# Changing a minibinder against a bacterial GNAT family N-acetyltransferase

Our target is a bacterial GNAT family N-acetyltransferase.

Target sequence: MTASKLIRPLAEYKDSYLEALKEYHAEKRYLYQDIARLNANFDQFIKELRAEKGYPHQPYQDWVEPVRETVVWMVKDGDYLGTVDIRHRLNWHLEKWGGHVHFVIRPSIRGKGFGKKILKKAIPIINYLGIDKALLTVSPDNAAGIKIIESCGGKFEDETSETEQFPAMRRYWLDCT

Starting binder sequence: MLTAEEIIALIRALAEDESVTKEMAREQFRNALKYARNNPKGYTDDEIREIWDALSILFRRVGLKLQISADGFIRRVR

Computed backbone of the complex, before any changes:
Amino acid sequence: MTASKLIRPLAEYKDSYLEALKEYHAEKRYLYQDIARLNANFDQFIKELRAEKGYPHQPYQDWVEPVRETVVWMVKDGDYLGTVDIRHRLNWHLEKWGGHVHFVIRPSIRGKGFGKKILKKAIPIINYLGIDKALLTVSPDNAAGIKIIESCGGKFEDETSETEQFPAMRRYWLDCT
Amino acid sequence: MLTAEEIIALIRALAEDESVTKEMAREQFRNALKYARNNPKGYTDDEIREIWDALSILFRRVGLKLQISADGFIRRVR
């Protein structure tokens, strides 16, 4: 078995990433990433991901102060497996709903331990970026995500209240030192 | 713990970005120094020098020059 690793995004994974994007779209994730547009200009997509400015794909970022975001991909044997987004600071929205860290594994390979692996491999990168304790948020309905966070040592803080604009979110602190 | 190669890859990714800023380069220097100091047994002097080399390239990319020599950087890590 070849070890998975975290890398900054690279264009050589284009075909694997676009297949993963189809899987993500089937579950209503990353809908702002248009497959045809990315296929036509994947190099620009990679350039934007690597610029640490965040990829604008959600309307919430238009009315929330933007923060620097480092994106890394977990890859293995030429395949894209998942993404970690690391926000360098918390703004008011991130403190309650988004957290420092968002991670996701492409649907077709879930249930094989890659979720715990991606988060554990991200910890030293999170710390390198200046974050000693990372806030992670997860839907109360996401049992797999909760199990992953807790298995990596995340400590439950609280759960935010549902509002008309925002879902309830469980908040965890993860020691990255 | 990040390997020296992994730290260098993070620095190089930033140096390759045409929109990198002076502030981003300075932050990268601070992060690399702090991380290496917090893991003092994790790197050889040669590895610390390679990290300095990557930071030097990043600084030149944004029109800056590192004010500390490679040997000075090694001493700051130790």

Every structure here is a computer model, and every effect on binding is predicted from those models rather than measured.

## N31R

Once N31R is introduced, the binder becomes a weaker binder in the prediction. In the binder's second helix, N31 rests against the target's Y128 and L129. Arginine keeps that packing and adds hydrogen bonds to the target's H88 and the backbone of L129. But it also brings a positive charge near the target's R68, and repulsion probably outweighs those gains. The starting design remains our reference, the best design so far.

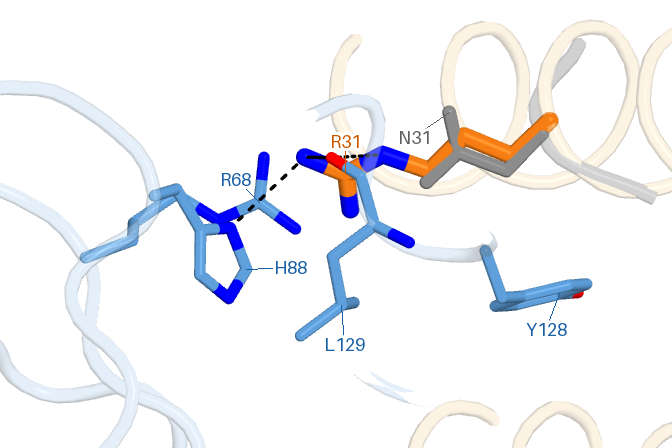
N31R beside the target's R68, H88, Y128 and L129, with the old side chain in gray, the new one in orange and target residues in blue. The close-ups each come from a single predicted structure, whose polar contacts are dashed; only those that persist from model to model count as bonds in the text.

## L10E + E27Q + N31I

With L10E + E27Q + N31I, the binder is expected to bind far less avidly. The model cannot place it reliably, so we have only the old contacts to go on. The binder's L10, in the first helix, lies against the target's R8 and Y128, while E27, in the second, forms a salt bridge with the target's R68. Putting charge on a greasy contact, neutralizing that bridge and replacing N31 could each hurt, and we cannot separate them.

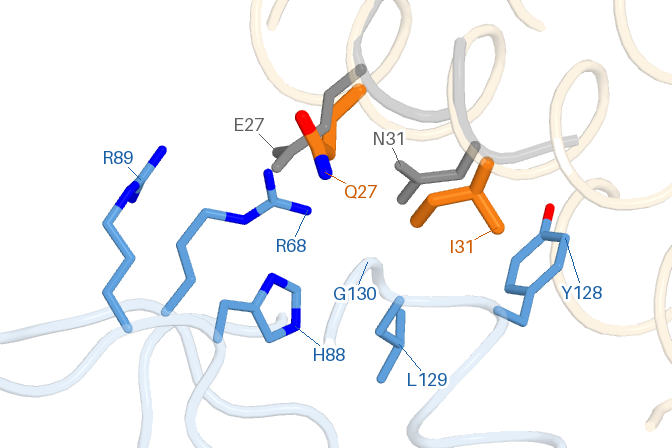
N31I and E27Q laid onto the reference's pose, near the target's R68, H88, Y128 and L129.

## Q28E

If the binder undergoes Q28E, its complex with the target is predicted to form more readily. Glutamine and glutamate at this second-helix position both touch the target's Y128 and hydrogen-bond to it. Glutamate has nearly the same shape, and its carboxylate may be a better acceptor for the tyrosine hydroxyl. Elsewhere, the backbone of the binder's A13 gains a hydrogen bond to the target's R50, while the binder's D17 and N31 ease away from A51 and Y128, respectively. This variant becomes the reference.

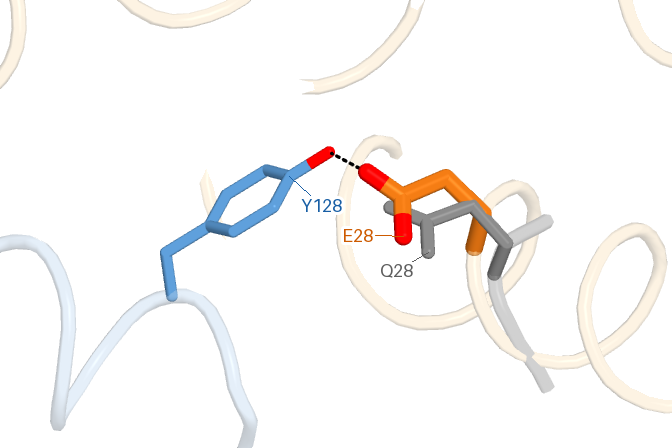
Q28E next to the target's Y128.

## Y35L

Y35L makes predicted binding much weaker. The binder's Y35, farther along the second helix, lies against the target's N127 and Y128. With leucine there, no dependable binding arrangement emerges. A shorter, branched side chain probably cannot cover the surface that the tyrosine does, and we keep Y35.

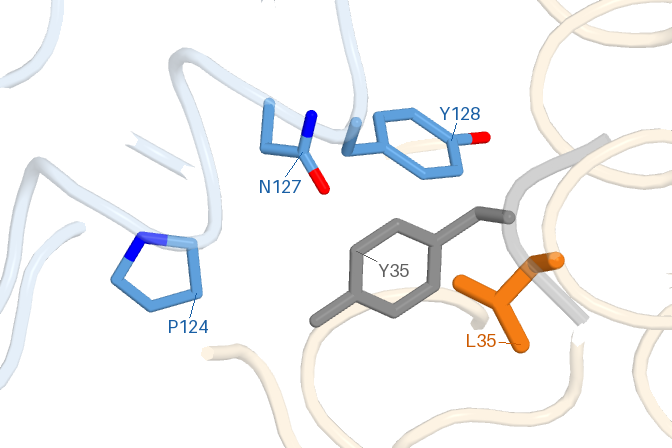
Y35L laid onto the reference's pose, with the target's P124, N127 and Y128.

## Y35F

Once Y35F is introduced, the modelled binder becomes a far weaker one. Phenylalanine still meets the target's Y128 but loses N127, and a new salt bridge from the binder's K34 to the target's D132 does not compensate. Only the hydroxyl has gone. Taken with the leucine result, this suggests that the site needs tyrosine's full reach, including its polar tip.

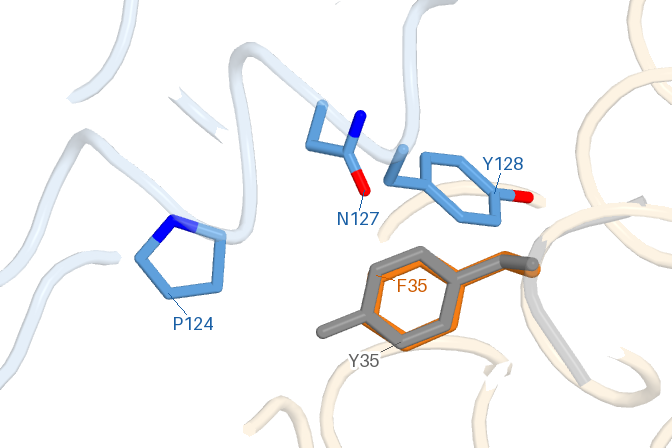
Y35F beside the target's P124, N127 and Y128.

## D17E

With D17E, the binder is predicted to bind much less avidly. D17 sits in the loop after the first helix, and in this comparison it touches the target's R50 and hydrogen-bonds to the backbone of A51. Glutamate trades that hydrogen bond for a salt bridge with R50, and the binder's K34 again pairs with the target's D132. New salt bridges sound attractive, but the longer side chain may overshoot a backbone contact that matters more.

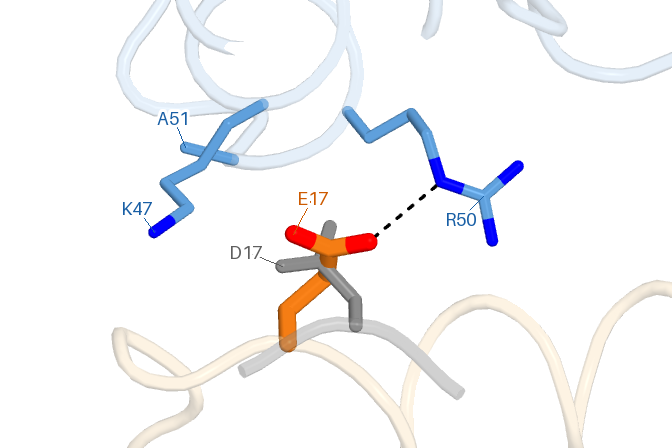
D17E among the target's K47, R50 and A51.

## A13M + E27Q + E28P

If the binder undergoes A13M + E27Q + E28P, we expect its complex to form far less readily. The model finds no convincing placement, and there are several suspects. Methionine adds bulk where the binder's A13 meets the target's R8. Glutamine removes the charge that pairs with the target's R68. Proline cannot make E28's hydrogen bond to the target's Y128, and it tends to break helices. We cannot say which matters most.

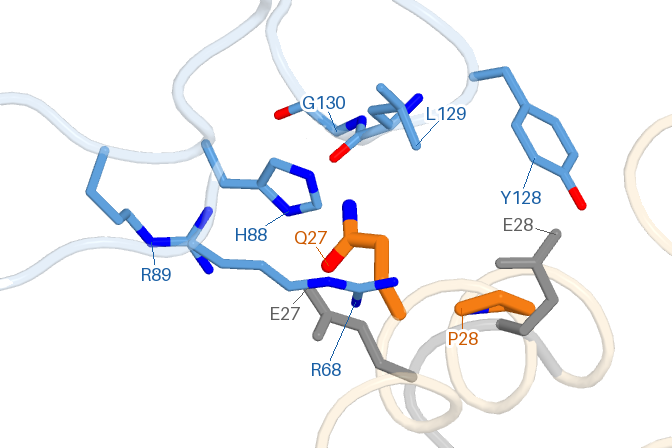
E27Q and E28P laid onto the reference's pose, near the target's R68, H88, Y128 and L129.

## E18Q

E18Q makes computed binding much weaker. The binder's loop residue E18 forms a salt bridge with the target's K47, whereas glutamine holds no lasting contact with the target. Since the two side chains are similar in size, the negative charge is probably what counts. The binder's K34 reaches the target's D132 here too, without rescuing the variant.

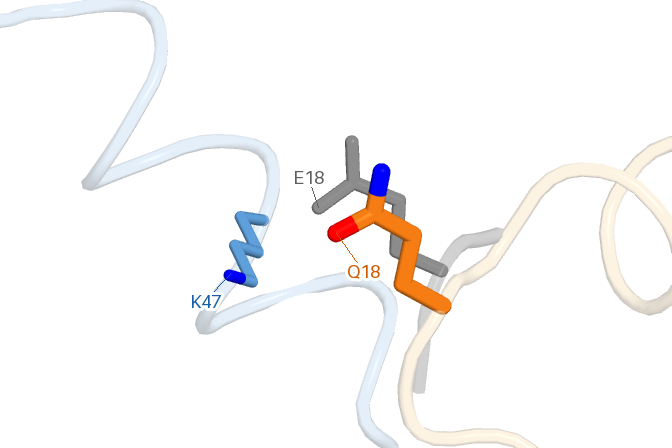
E18Q near the target's K47.

## L2M + E28S + K34A

Once L2M + E28S + K34A is introduced, predicted binding becomes far weaker, and the binder's position on the target is uncertain. Near the binder's N terminus, L2 nestles against the target's P124, I125 and Y128, and flexible methionine may fit less snugly. Serine may be too short to reach Y128 as E28 does. Alanine removes K34, which only grazes the target's D132 in the reference. Any of these could contribute.

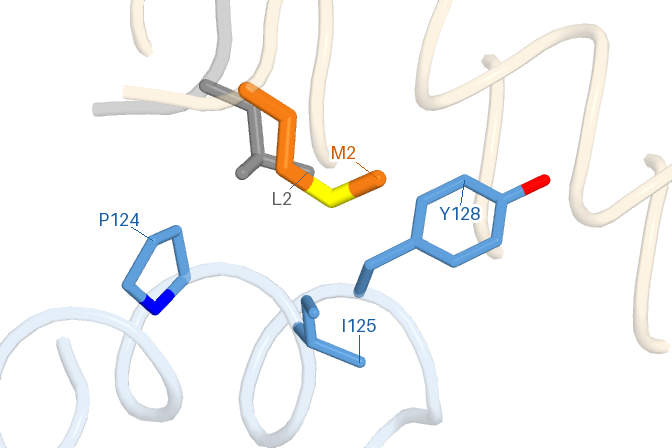
L2M with the target's P124, I125 and Y128.

## E18L

With E18L, the binder is expected to bind far less avidly. Leucine cannot form a salt bridge with the target's K47, and the model settles on no trustworthy complex. A polar replacement and a greasy one have now both fared badly, which strengthens the inference that this loop position needs its charge.

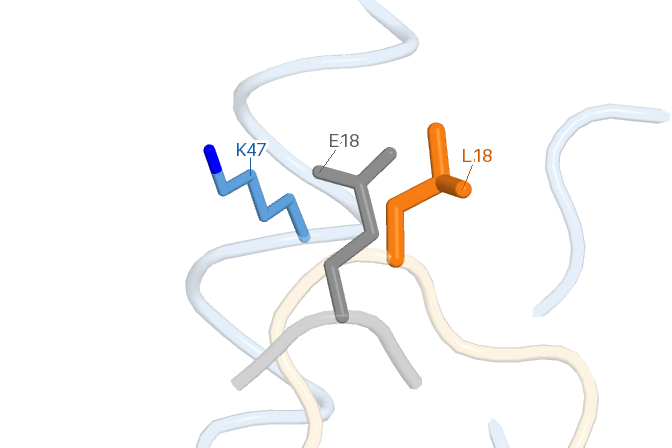
E18L near the target's K47.

## L14M

If the binder undergoes L14M, the modelled complex forms much less readily. L14, in the first helix, only brushes the target's R8 and R68, and so does methionine. The binder's N31 even regains contact with the target's Y128. The contacts do not explain the loss, though leucine may help to support the binder's own fold.

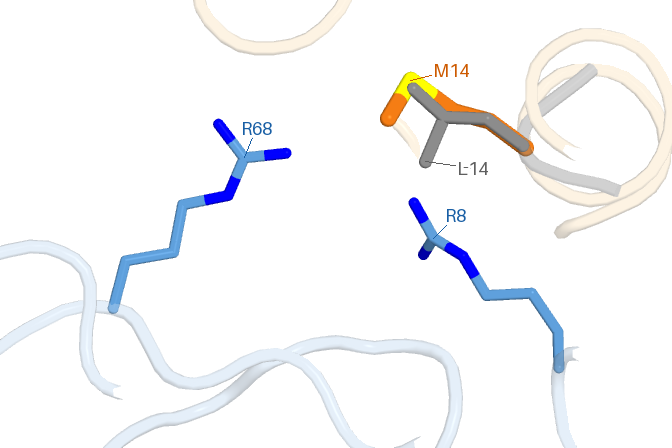
L14M with the target's R8 and R68.

## L14Q

L14Q makes predicted binding far weaker. Glutamine skims the target's R8, R50, E52 and R68 without a firm interaction, and the binder's N31 again touches Y128. The contacts offer no clear cause. Since methionine also does poorly, leucine's particular shape may matter beyond its greasiness. The reference still carries Q28E alone.

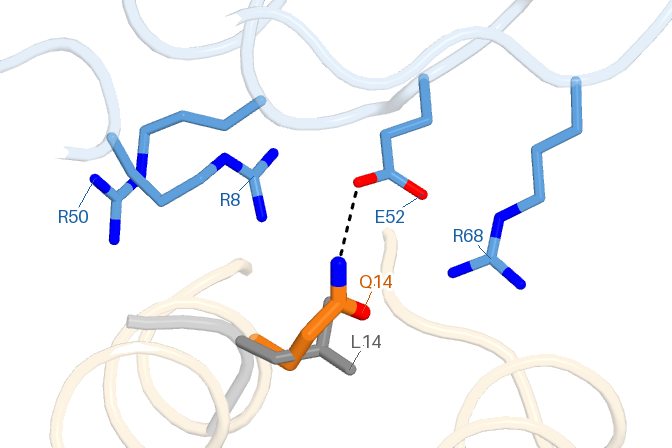
L14Q among the target's R8, R50, E52 and R68.

## R75K

Once R75K is introduced, the binder becomes a tighter binder in the model. This position is in the binder's fourth helix, and neither arginine nor lysine has a persistent contact with the target. Elsewhere, the binder's K34 gains the salt bridge to the target's D132. We have seen that bridge in much weaker variants, however, so it is an uncertain explanation. R75K joins Q28E in the reference.

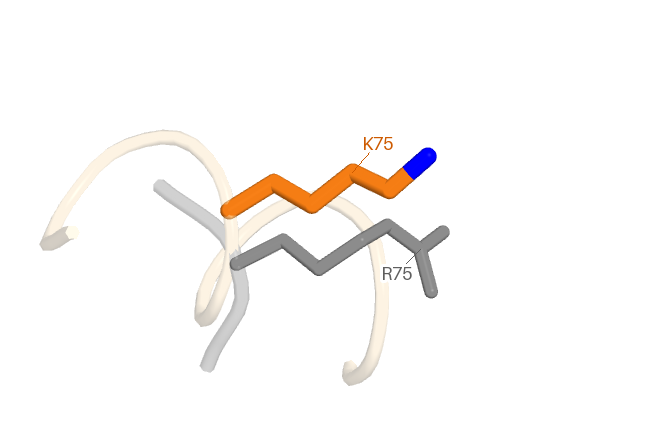
R75K, with no target residue close enough to be drawn.

## G72R

With G72R, the binder is predicted to bind less avidly. This position is also in the fourth helix, and neither residue engages the target, so the contacts give no reason. Perhaps a large side chain disturbs the binder's structure where glycine fits easily. We keep G72.

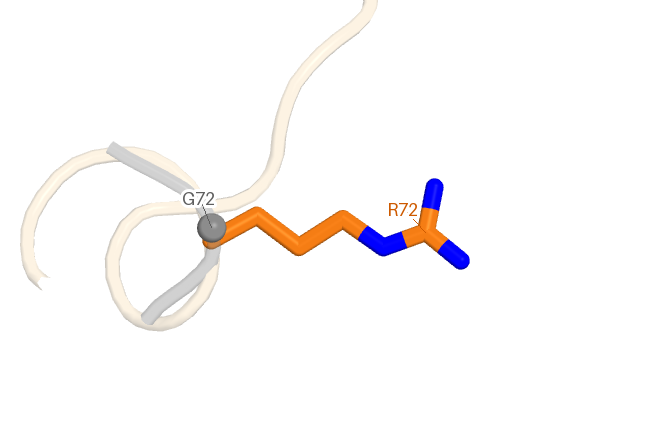
G72R, with no target residue near enough to be shown.

## A13E

If the binder undergoes A13E, its complex is expected to form far less readily. Glutamate still touches the target's R8, but without a salt bridge, and the position's backbone hydrogen bond to the target's R50 disappears. The binder's E16 also loses its bridge to R50, and its L2 slips off I125. A new hydrogen bond from the binder's E27 to the target's H88 is not enough. The small alanine probably lets the first helix sit close to the target.

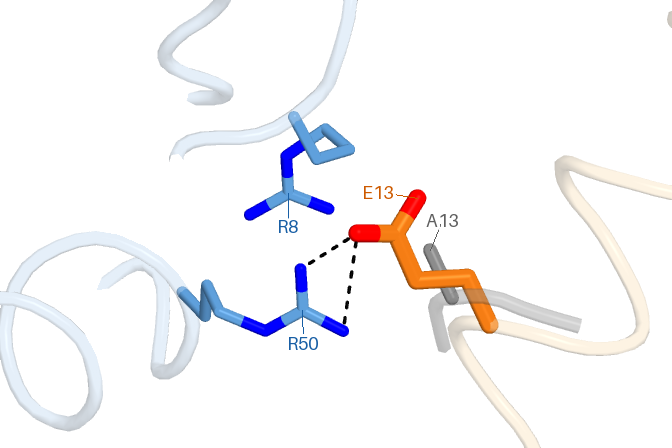
A13E with the target's R8 and R50.

## I51V

I51V makes predicted binding essentially no different. The binder's I51 is in the third helix, and neither it nor valine keeps any contact with the target. Removing one carbon while keeping a branched, hydrophobic side chain seems to be tolerated. With no gain, the reference stays as it is.

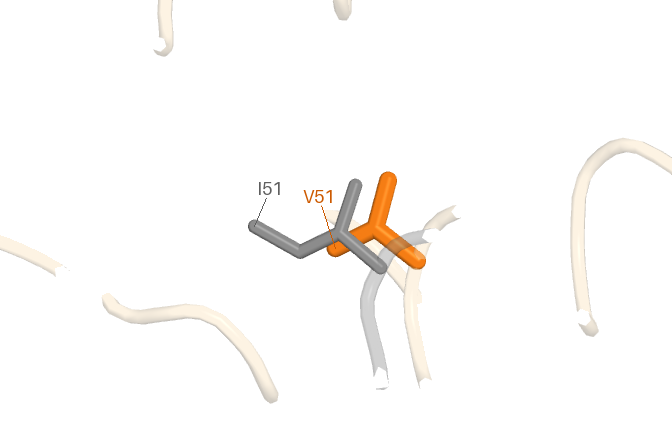
I51V, with no target residue close enough to appear.

## E28Y

Once E28Y is introduced, the binder is predicted to become far weaker, and the model cannot dock it with any certainty. The binder's E28 both touches and hydrogen-bonds to the target's Y128. Tyrosine can also make hydrogen bonds, but its ring is probably too bulky for a site that accommodates glutamine and glutamate.

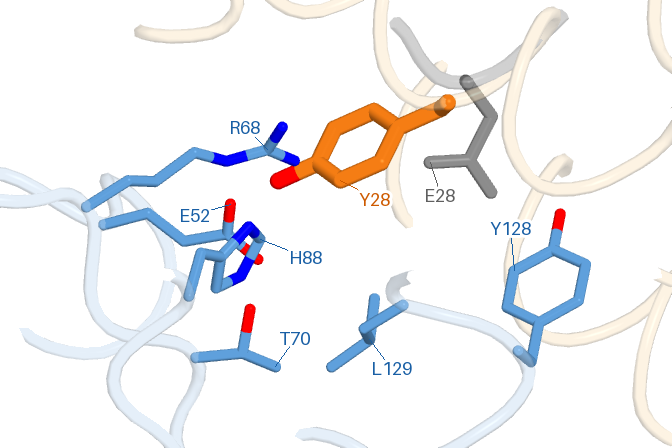
E28Y laid onto the reference's pose, among the target's E52, R68, T70, H88, Y128 and L129.

## D17N + R30E + R37K

With D17N + R30E + R37K, the binder is expected to bind more avidly. The contacts of the binder's D17 vary between models, and here it only grazes the target's R50 and A51. Asparagine hydrogen-bonds to the backbone of both and rests against A51. It keeps aspartate's length while adding an amide that can donate hydrogen bonds, which may suit this stretch of backbone.

Positions 30 and 37, in the binder's second helix, make no sustained target contact before or after, although R30E could help by making the binder more negative opposite a basic surface. No variant isolates these changes, so they share the credit, and all are carried forward.

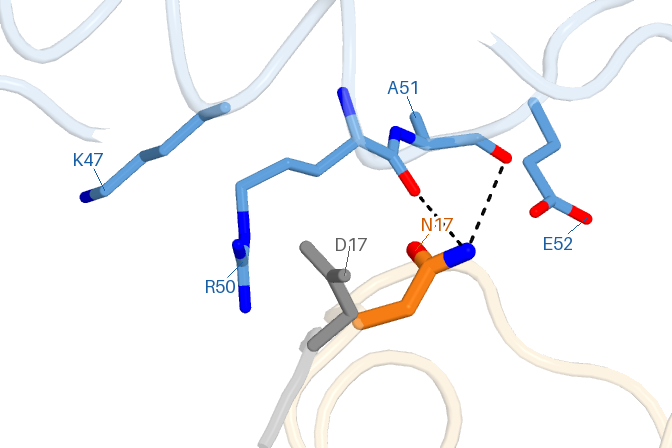
D17N beside the target's K47, R50, A51 and E52.

## D17N + Q28E + R30E + R37K + R75K

This last reference is our best design overall. It is predicted to bind far better than the starting design, and its interface is modelled with confidence.

Final binder sequence: MLTAEEIIALIRALAENESVTKEMAREEFENALKYAKNNPKGYTDDEIREIWDALSILFRRVGLKLQISADGFIKRVR

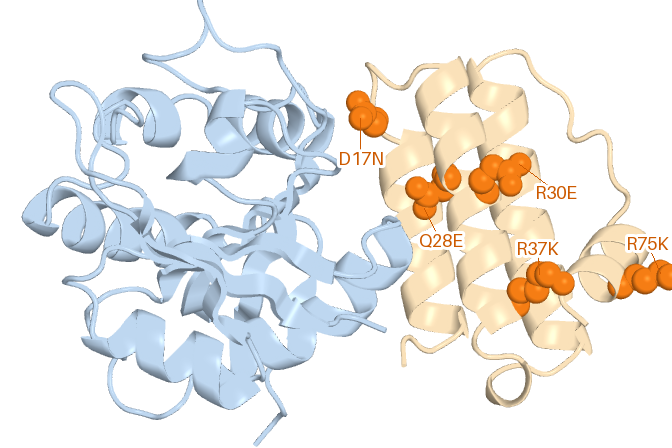
The whole final complex, with the target in pale blue, the binder in pale orange and the side chains that differ from the start as orange spheres.

So what does this target want? The predictions favor a binder that wraps around the target's Y128, using hydrophobic side chains at L2, I7, L10 and A32. They favor glutamate at binder position 28 to hydrogen-bond to Y128, and a full tyrosine at 35 to span N127 and Y128. The binder's neutral N31 covers the neighboring L129.

Around that center, the favored design matches the target's charges: the binder's E16 with R50, E18 with K47, E27 with R68 and K34 with D132. Of these, E18 has the most direct support. The predictions also favor a small alanine at binder position 13, leucine at 14 and a short polar residue at 17 to meet the target's backbone at R50 and A51.

They disfavor positive charge at binder position 31, near the target's R68, along with bulk at 13 or 28, a longer side chain at 17, loss of charge at 18 and any trimming of Y35. Finally, an added salt bridge does not guarantee better predicted binding, and changes away from the interface can move the prediction in either direction.